# Side-chain swaps in a nanobody against a bacterial thioredoxin family protein

Target, a bacterial thioredoxin family protein: MAPKSGAAIQVMGTGCASCHTLLENTQEAVRSLGLNVDVEYVQDMATIAGYGVMSLPALVVHGKVVSTGKVLKPAQIEALLKDGKE

Starting nanobody, numbered sequentially along the chain: EVQLQASGGGLVQAGGSLRLSCAASGSIYNPYTLAWYRQSPGKERELVAKSIRGITYYADSVKGRFTISNDAAKNTVDLQMNSLKPEDTAVYYCNAIFRGKYGDGPYHTIVWGQGTQVTVSS

Co-folded model of the target and the binder:
């Protein structure tokens, strides 16, 4: 039930190009929605395992894993962030 | 699919040595990253050592005492632990990251091994 401690929006990855693309797209989506939050980039595999993530890159919103193994486009991320506002 | 099996744990006196081994099973073994983590009771799991394409990194607490090595012929990743201290007592886990292929979802797949207990007595 309780989400993990951490930033409201987290991108998880290995530092590879596709993982950085998800990070950049997430930052763009945050700016586009006018949200005043920082996007945390998480690379520690123990932390990632604590969320039950088994595929990278991943997007976590308010402690809930909303995407794994995909590089979402900004519009897709915006939709997920709107759903996660509740 | 690849599965990991960690072994080599046990009870050892402070100052002693132990070698952990993480064997891969499955039809394909081509990891992007190989790593060892450990977890003491009541603490978070922490990185001990990792290897990315042969480039190694060690936590400060083990640097100079532990050595990670990879044997592609045996499909193992080993952790040589020397000059062991009671604070090294933990469950040790191996971890591998593989690149996904054939465009079916994940870009990288994360695999964890079962843990092996290391106990260092004074």
């Amino acid at each position: 039930m309780a989400p993990k401690s951490g930033a409201a929006i987290q991108v998880m990855g290995t530092g590879c190009a596709s993982c950085h693309t998800l990070l950049e797209n997430t930052q763009e989506a945050v700016r586009s929605l006018g949200l005043n939050v920082d996007v945390e980039y998480v690379q520690d595999m123990a932390t990632i395992a604590g969320y039950g993530v088994m595929s990278l890159p991943a997007l976590v919103v308010h402690g809930k894993v909303v995407s794994t193994g995909k590089v979402l486009k900004p519009a897709q991320i915006e939709a997920l962030l709107k759903d996660g506002k509740e | 699919e690849v599965q990991l099996q960690a072994s080599g744990g046990g009870l050892v006196q402070a100052g002693g040595s132990l070698r952990l081994s993480c064997a891969a099973s499955g039809s394909i073994y081509n990891p992007y990253t190989l790593a060892w983590y450990r977890q003491s009771p009541g603490k978070e799991r922490e990185l001990v050592a990792k290897s990315i394409r042969g480039i190694t990194y060690y936590a400060d607490s083990v640097k100079g005492r532990f050595t990670i090595s990879n044997d592609a012929a045996k499909n193992t990743v080993d952790l040589q632990m020397n000059s062991l201290k009671p604070e090294d007592t933990a469950v040790y886990y191996c971890n591998a990251i593989f690149r996904g292929k054939y465009g079916d979802g994940p870009y990288h797949t994360i695999v964890w091994g079962q843990g092996t207990q290391v106990t260092v007595s004074s």

All structures and outcomes here are computational predictions, not laboratory measurements.

## Y32->L, I52->R and Y107->L

The candidate with Y32->L, I52->R and Y107->L was predicted to outbind the starting design by a wide margin. The start had no reliable placement on the target. Now L107 in CDR3 lay against target P57 and formed a backbone hydrogen bond with target G69. R52 in CDR2 grazed target T14, and L32 in CDR1 made no lasting contact. No swap could be credited alone, and all three passed into the new incumbent.

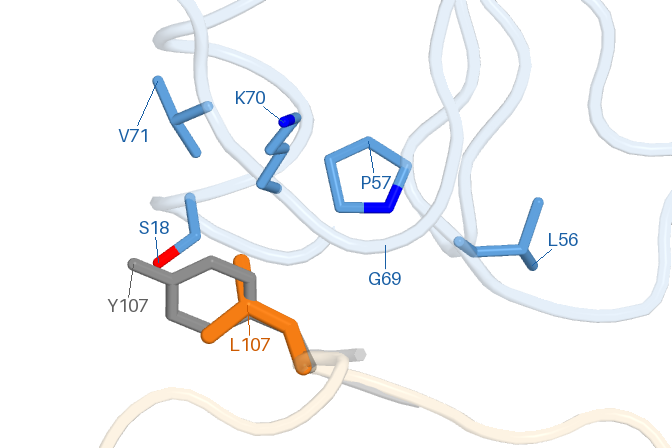
Y107->L near target P57, G69 and K70, with the old side chain gray, the new one orange and target residues blue. These views use one predicted model apiece and draw its polar contacts as dashes; the text counts only contacts that most of the models share.

## I110->Y

I110->Y produced much weaker predicted binding. I110 in CDR3 had nestled against target M45, V53, M54 and L56, its backbone hydrogen-bonded to that of M54. With tyrosine the model could no longer place the nanobody, suggesting that this hydrophobic patch suited a large, polar-tipped ring poorly. The incumbent stayed.

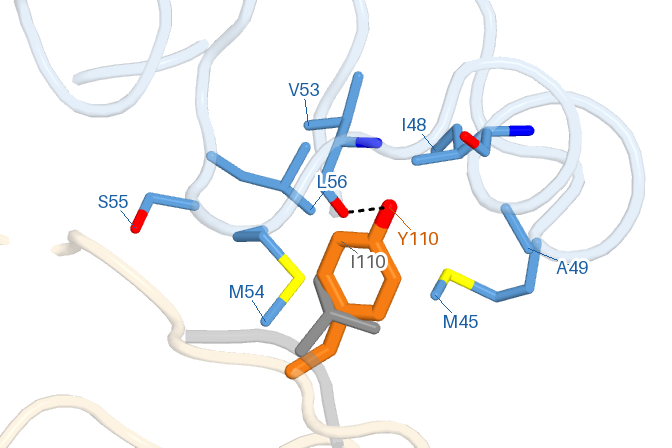
I110->Y beside target M45, V53, M54 and L56.

## N95->R, L107->I and T109->S

The expected consequence of N95->R, L107->I and T109->S, all in CDR3, was greatly weakened binding. N95 had rested on target M45, L107 had engaged target P57 and G69, and T109 had brushed target M54. No dependable complex remained. A long, charged arginine beside methionine was one possible cause and altered branching at 107 another. None of the swaps was kept.

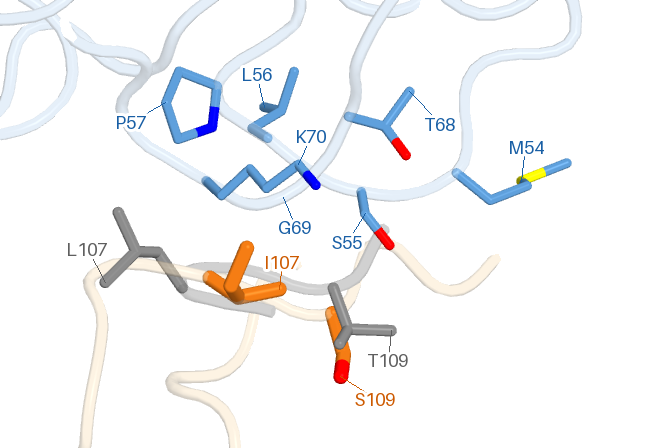
L107->I and T109->S, overlaid on the earlier pose, near target M54, P57 and G69.

## I110->L

With I110->L, the modelled interface was far worse than the incumbent's, and the swap was dropped. Leucine matches isoleucine in size and hydrophobicity, yet the binding mode became uncertain. The patch around target M45, V53, M54 and L56 apparently selected for shape as well.

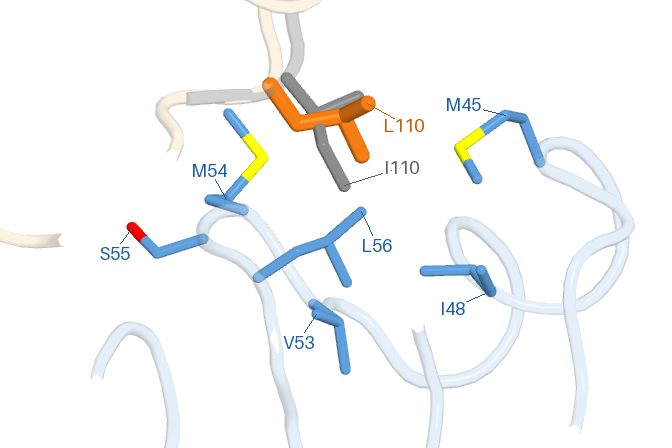
I110->L among target M45, V53, M54 and L56.

## P106->S, L107->Q and I110->V

When P106->S, L107->Q and I110->V were made, predicted binding was much poorer, with no settled pose. P106 in CDR3 had lain against target S55 and G69. Serine would loosen the loop, glutamine would bring a polar amide to target P57, and valine would offer less surface to the patch around target M54. Any of these could have mattered, and the incumbent stood.

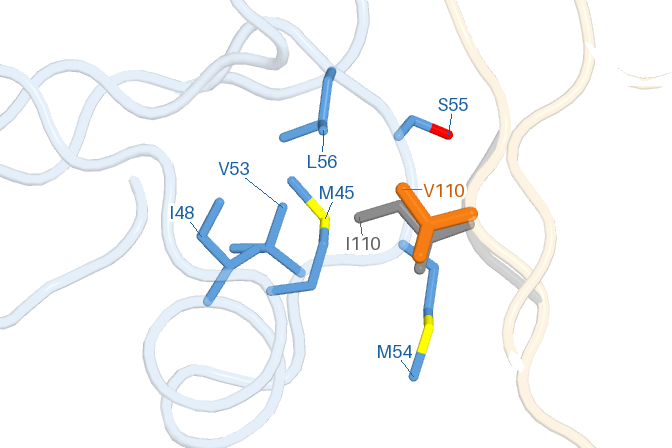
I110->V facing target M45, V53, M54 and L56.

## L107->Q, H108->F and I110->Y

In the computational screen, L107->Q, H108->F and I110->Y were predicted to weaken binding severely. H108 in CDR3 had touched target T14, C16 and L56, with a backbone hydrogen bond to L56. The candidate could not be placed reliably and was discarded. Since I110->Y had done the same alone, little could be learned about the other swaps.

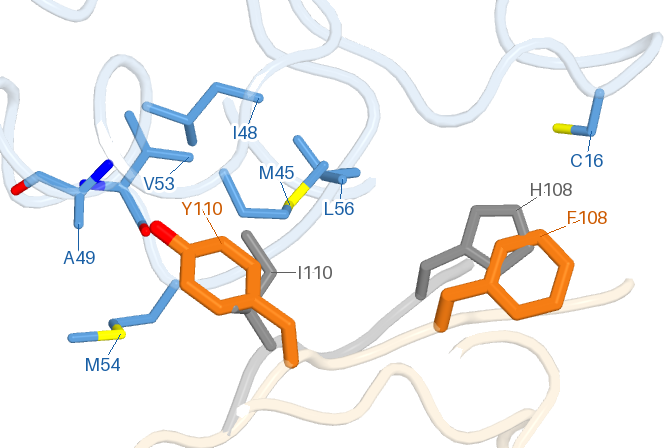
I110->Y and H108->F, overlaid on the earlier pose, near target C16, M45, M54 and L56.

## L34->Y

The candidate with L34->Y was predicted to outbind the incumbent and replaced it. Neither side chain at this CDR1 position made a persistent contact with the target, so the contacts did not explain the gain. An indirect effect on the nanobody's loops was possible.

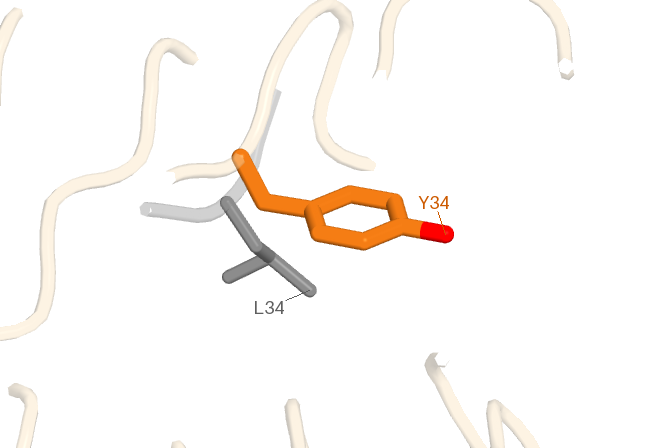
L34->Y, with no target residue near enough to be drawn.

## L107->F

L107->F produced far weaker modelled binding. In the incumbent, L107 fitted against target P57, G69 and K70 while hydrogen-bonding to the G69 backbone. Phenylalanine left no convincing pose, perhaps because its rigid ring could not adopt the same fit. Leucine was retained.

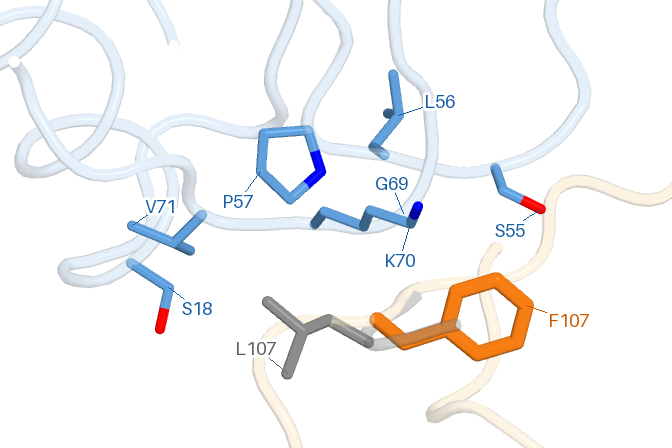
L107->F beside target P57, G69 and K70.

## L107->K, H108->R and T109->A

The predicted consequence of L107->K, H108->R and T109->A was a steep loss of binding, and the complex was no longer well defined. Lysine put a positive charge where leucine had touched target P57 and K70. Arginine put another where histidine had met target C16 and L56, while alanine trimmed a residue that only skimmed target M54. The charges were plausible but unproven causes. The incumbent was unchanged.

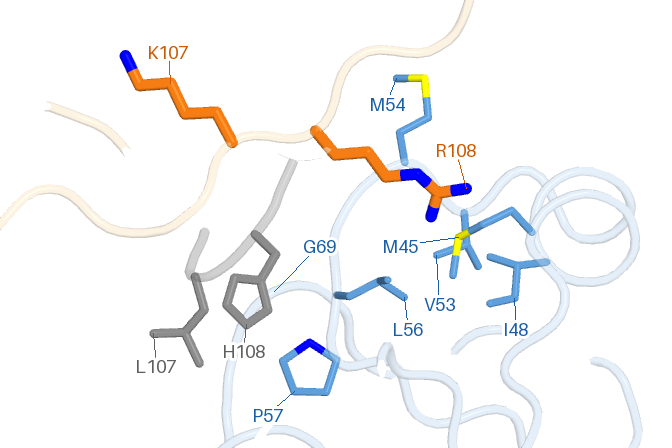
H108->R and L107->K, overlaid on the earlier pose, near target M54, L56, P57 and G69.

## R52->P, N95->F and G105->Y

With R52->P, N95->F and G105->Y, the predicted interface was worse than the incumbent's. Proline removed the hydrogen bond from R52 to the backbone of target T14. F95 still rested on target M45, and Y105 in CDR3 leaned on target K70, where glycine had only grazed target G69. Elsewhere, nanobody framework residue Y37 lost its hydrogen bonds to target D44 and the M45 backbone, along with its packing on M45. These losses may have outweighed the new contact, and the candidate was set aside.

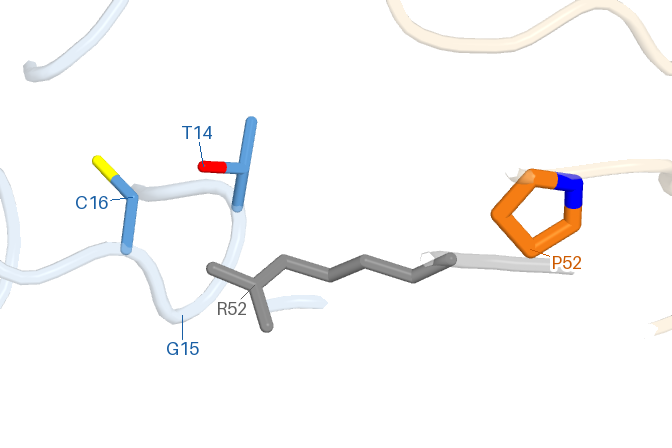
R52->P next to target T14, G15 and C16.

## N95->D, I97->R and P106->T

Once N95->D, I97->R and P106->T were introduced, binding was expected to be much poorer. N95 and I97 in CDR3 had both contacted target M45, I97 also reaching target T14, and P106 had lain on target S55. The model found no trustworthy arrangement, possibly because of charges beside the methionine or the loss of proline's rigidity. The swaps were not kept.

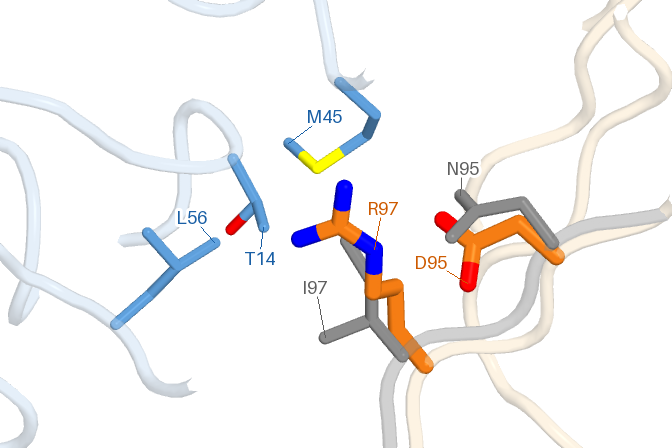
I97->R and N95->D, overlaid on the earlier pose, near target T14, M45 and L56.

## H108->F

Screened alone, H108->F was predicted to strengthen binding. Phenylalanine preserved the contacts with target C16 and L56 and the backbone hydrogen bond to L56, and additionally reached target C19. Nanobody L32 also came to rest on target C16. The larger, less polar ring probably suited this surface of cysteines and leucine better than histidine had. This candidate became the incumbent.

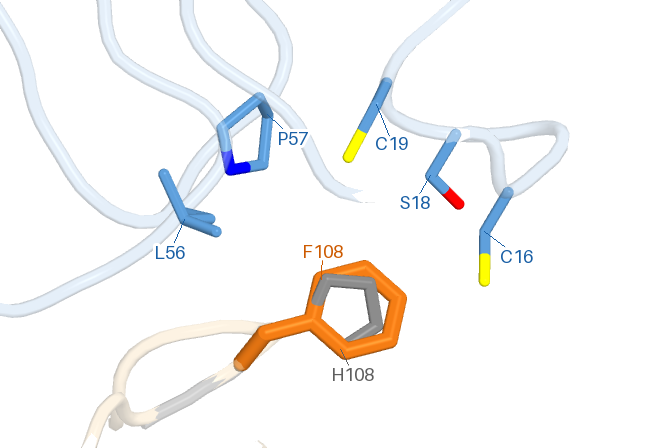
H108->F against target C16, C19 and L56.

## F108->P

The candidate with F108->P was predicted to underperform the incumbent badly and had no reliable pose. Proline removed the ring that covered target C16, C19 and L56. It also lacks a backbone NH and restricts the chain, which may have disrupted the pairing with target L56. F108 stayed.

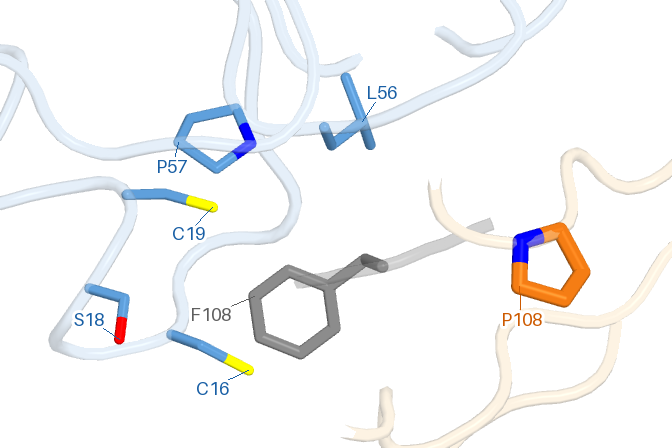
F108->P, overlaid on the earlier pose, near target C16, C19 and L56.

## L32->N, N95->F and P106->L

L32->N, N95->F and P106->L produced much weaker predicted binding. The original residues had touched target C16, M45, and the S55 and G69 pair, respectively, but the candidate could not be positioned with confidence. F95 had been compatible with a pose earlier, which cast some suspicion on the other two swaps. The incumbent was retained.

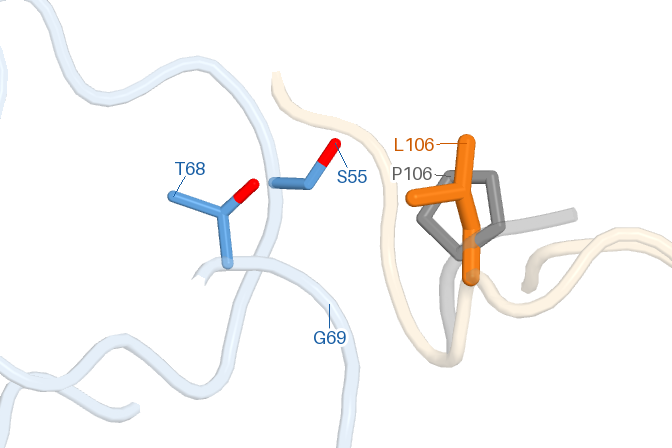
P106->L beside target S55, T68 and G69.

## L32->G, I97->V and T109->I

The computed consequence of L32->G, I97->V and T109->I was roughly preserved binding. Glycine gave up the contact with target C16, while V97 kept target M45 and added T14. I109 skimmed target S55 as well as M54, and nanobody I110 gained packing on S55. Small gains and losses may have cancelled, and the incumbent stayed.

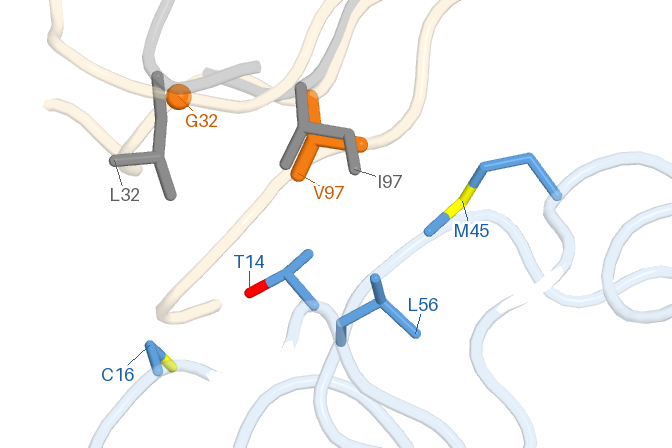
I97->V and L32->G near target T14, C16 and M45.

## L107->T

With L107->T, the modelled interface was far worse than the incumbent's. Threonine still touched target P57 and G69 but lost target K70 and the backbone hydrogen bond to G69. The backbone of nanobody P106 gained a hydrogen bond to target S18 as that residue left target S55. Nanobody L32 lost target C16, and Y37 its bond to target D44. The shorter, more polar side chain seemed to shift the whole interface, so leucine was kept.

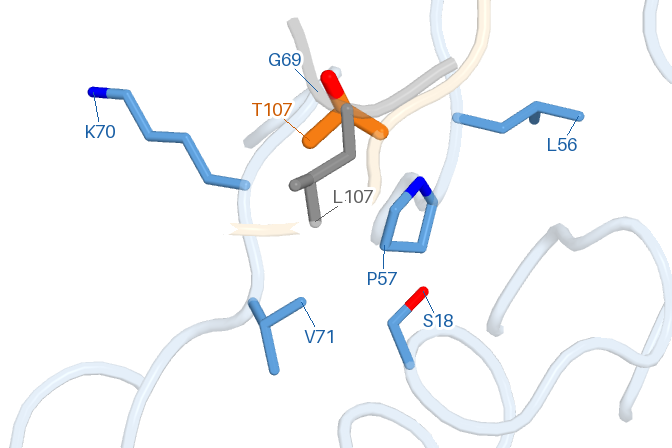
L107->T near target S18, P57, G69 and K70.

## Y34->M, D104->Y and F108->H

When Y34->M, D104->Y and F108->H were made, predicted binding was poorer. Positions 34 and 104 had no stable target contact before or after. Histidine held on to target L56 and the backbone hydrogen bond but lost target C16 and C19, and nanobody L32 also left C16. This agreed with the earlier advantage of phenylalanine, although losing Y34 may have contributed. The incumbent stood.

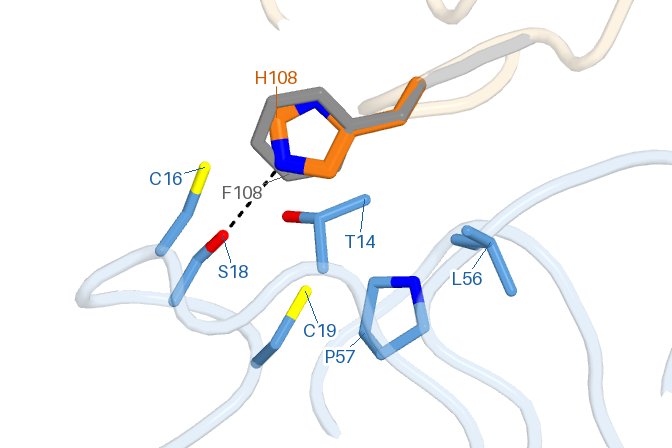
F108->H facing target C16, C19 and L56.

## L32->Y, I97->V and Y102->R

In the screen, L32->Y, I97->V and Y102->R were predicted to strengthen binding. Tyrosine, the starting residue at 32, covered target T14 as well as C16. V97 maintained the contact with target M45, and position 102 in CDR3 made no steady contact either way. The broader ring at 32 was a plausible source of the gain but was not tested alone. All three swaps entered the new incumbent.

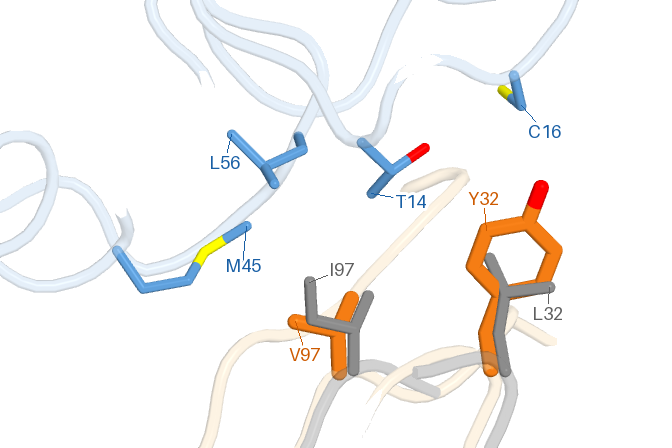
L32->Y and I97->V near target T14, C16 and M45.

## L107->F, T109->S and I110->V

The candidate with L107->F, T109->S and I110->V was predicted to underperform the incumbent by far and was rejected. It altered the residues facing target P57 and the patch around target M54, leaving no dependable pose. L107->F alone had done likewise, so the effects of serine and valine remained unresolved.

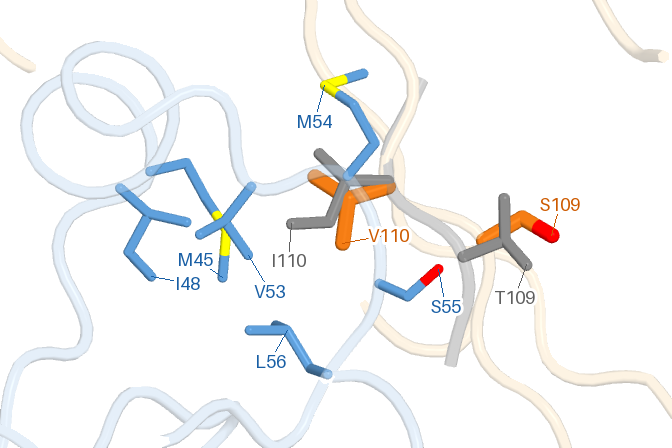
I110->V and T109->S, overlaid on the earlier pose, near target M45, M54 and L56.

## Best design and what the predictions favor

The best design differed from the start by L34->Y, I52->R, I97->V, Y102->R, Y107->L and H108->F. It had a confidently modelled interface and far better predicted binding.

Its sequence: EVQLQASGGGLVQAGGSLRLSCAASGSIYNPYTYAWYRQSPGKERELVAKSRRGITYYADSVKGRFTISNDAAKNTVDLQMNSLKPEDTAVYYCNAVFRGKRGDGPLFTIVWGQGTQVTVSS

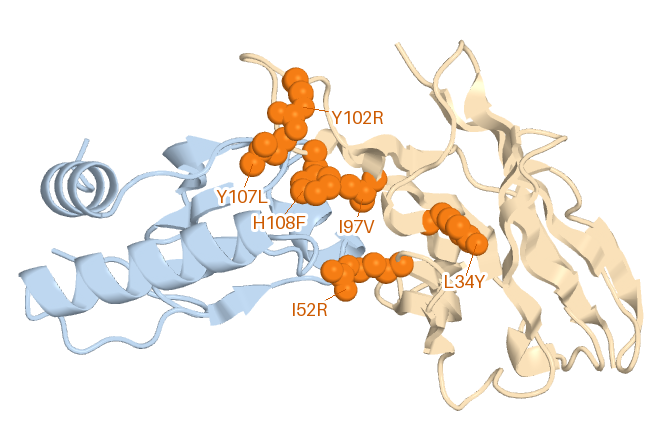
The whole final complex, with the target pale blue, the nanobody pale orange and side chains that differ from the start as orange spheres.

The predictions favored a CDR3 whose backbone hydrogen-bonded to the target's loops, pairing nanobody 107 with target G69, 108 with L56 and 110 with M54. Each position preferred a particular nonpolar shape: leucine at 107 against target P57, phenylalanine at 108 over target C16, C19 and L56, and isoleucine at 110 against target M45, V53, M54 and L56. Nanobody P106 lay alongside on target S55 and G69, although it was never replaced alone.

Target M45 formed a second focus, surrounded by the nanobody's compact, uncharged N95 and V97 and its aromatic framework residues Y37 and W112. Y37 also hydrogen-bonded to target D44 and the M45 backbone, while W112 reached target A46 and A49, and nanobody R45 rested on A46. Nanobody Y32 covered target T14 and C16, and Y34 was favored without direct contact.

The predictions argued against phenylalanine or threonine at 107, proline at 108, and tyrosine or even leucine at 110. Charged residues at 95, 97, 107 and 108 also looked unfavorable, though they were tested only in combination. Overall, the models favored closely fitted hydrophobic side chains that left the backbone hydrogen bonds intact.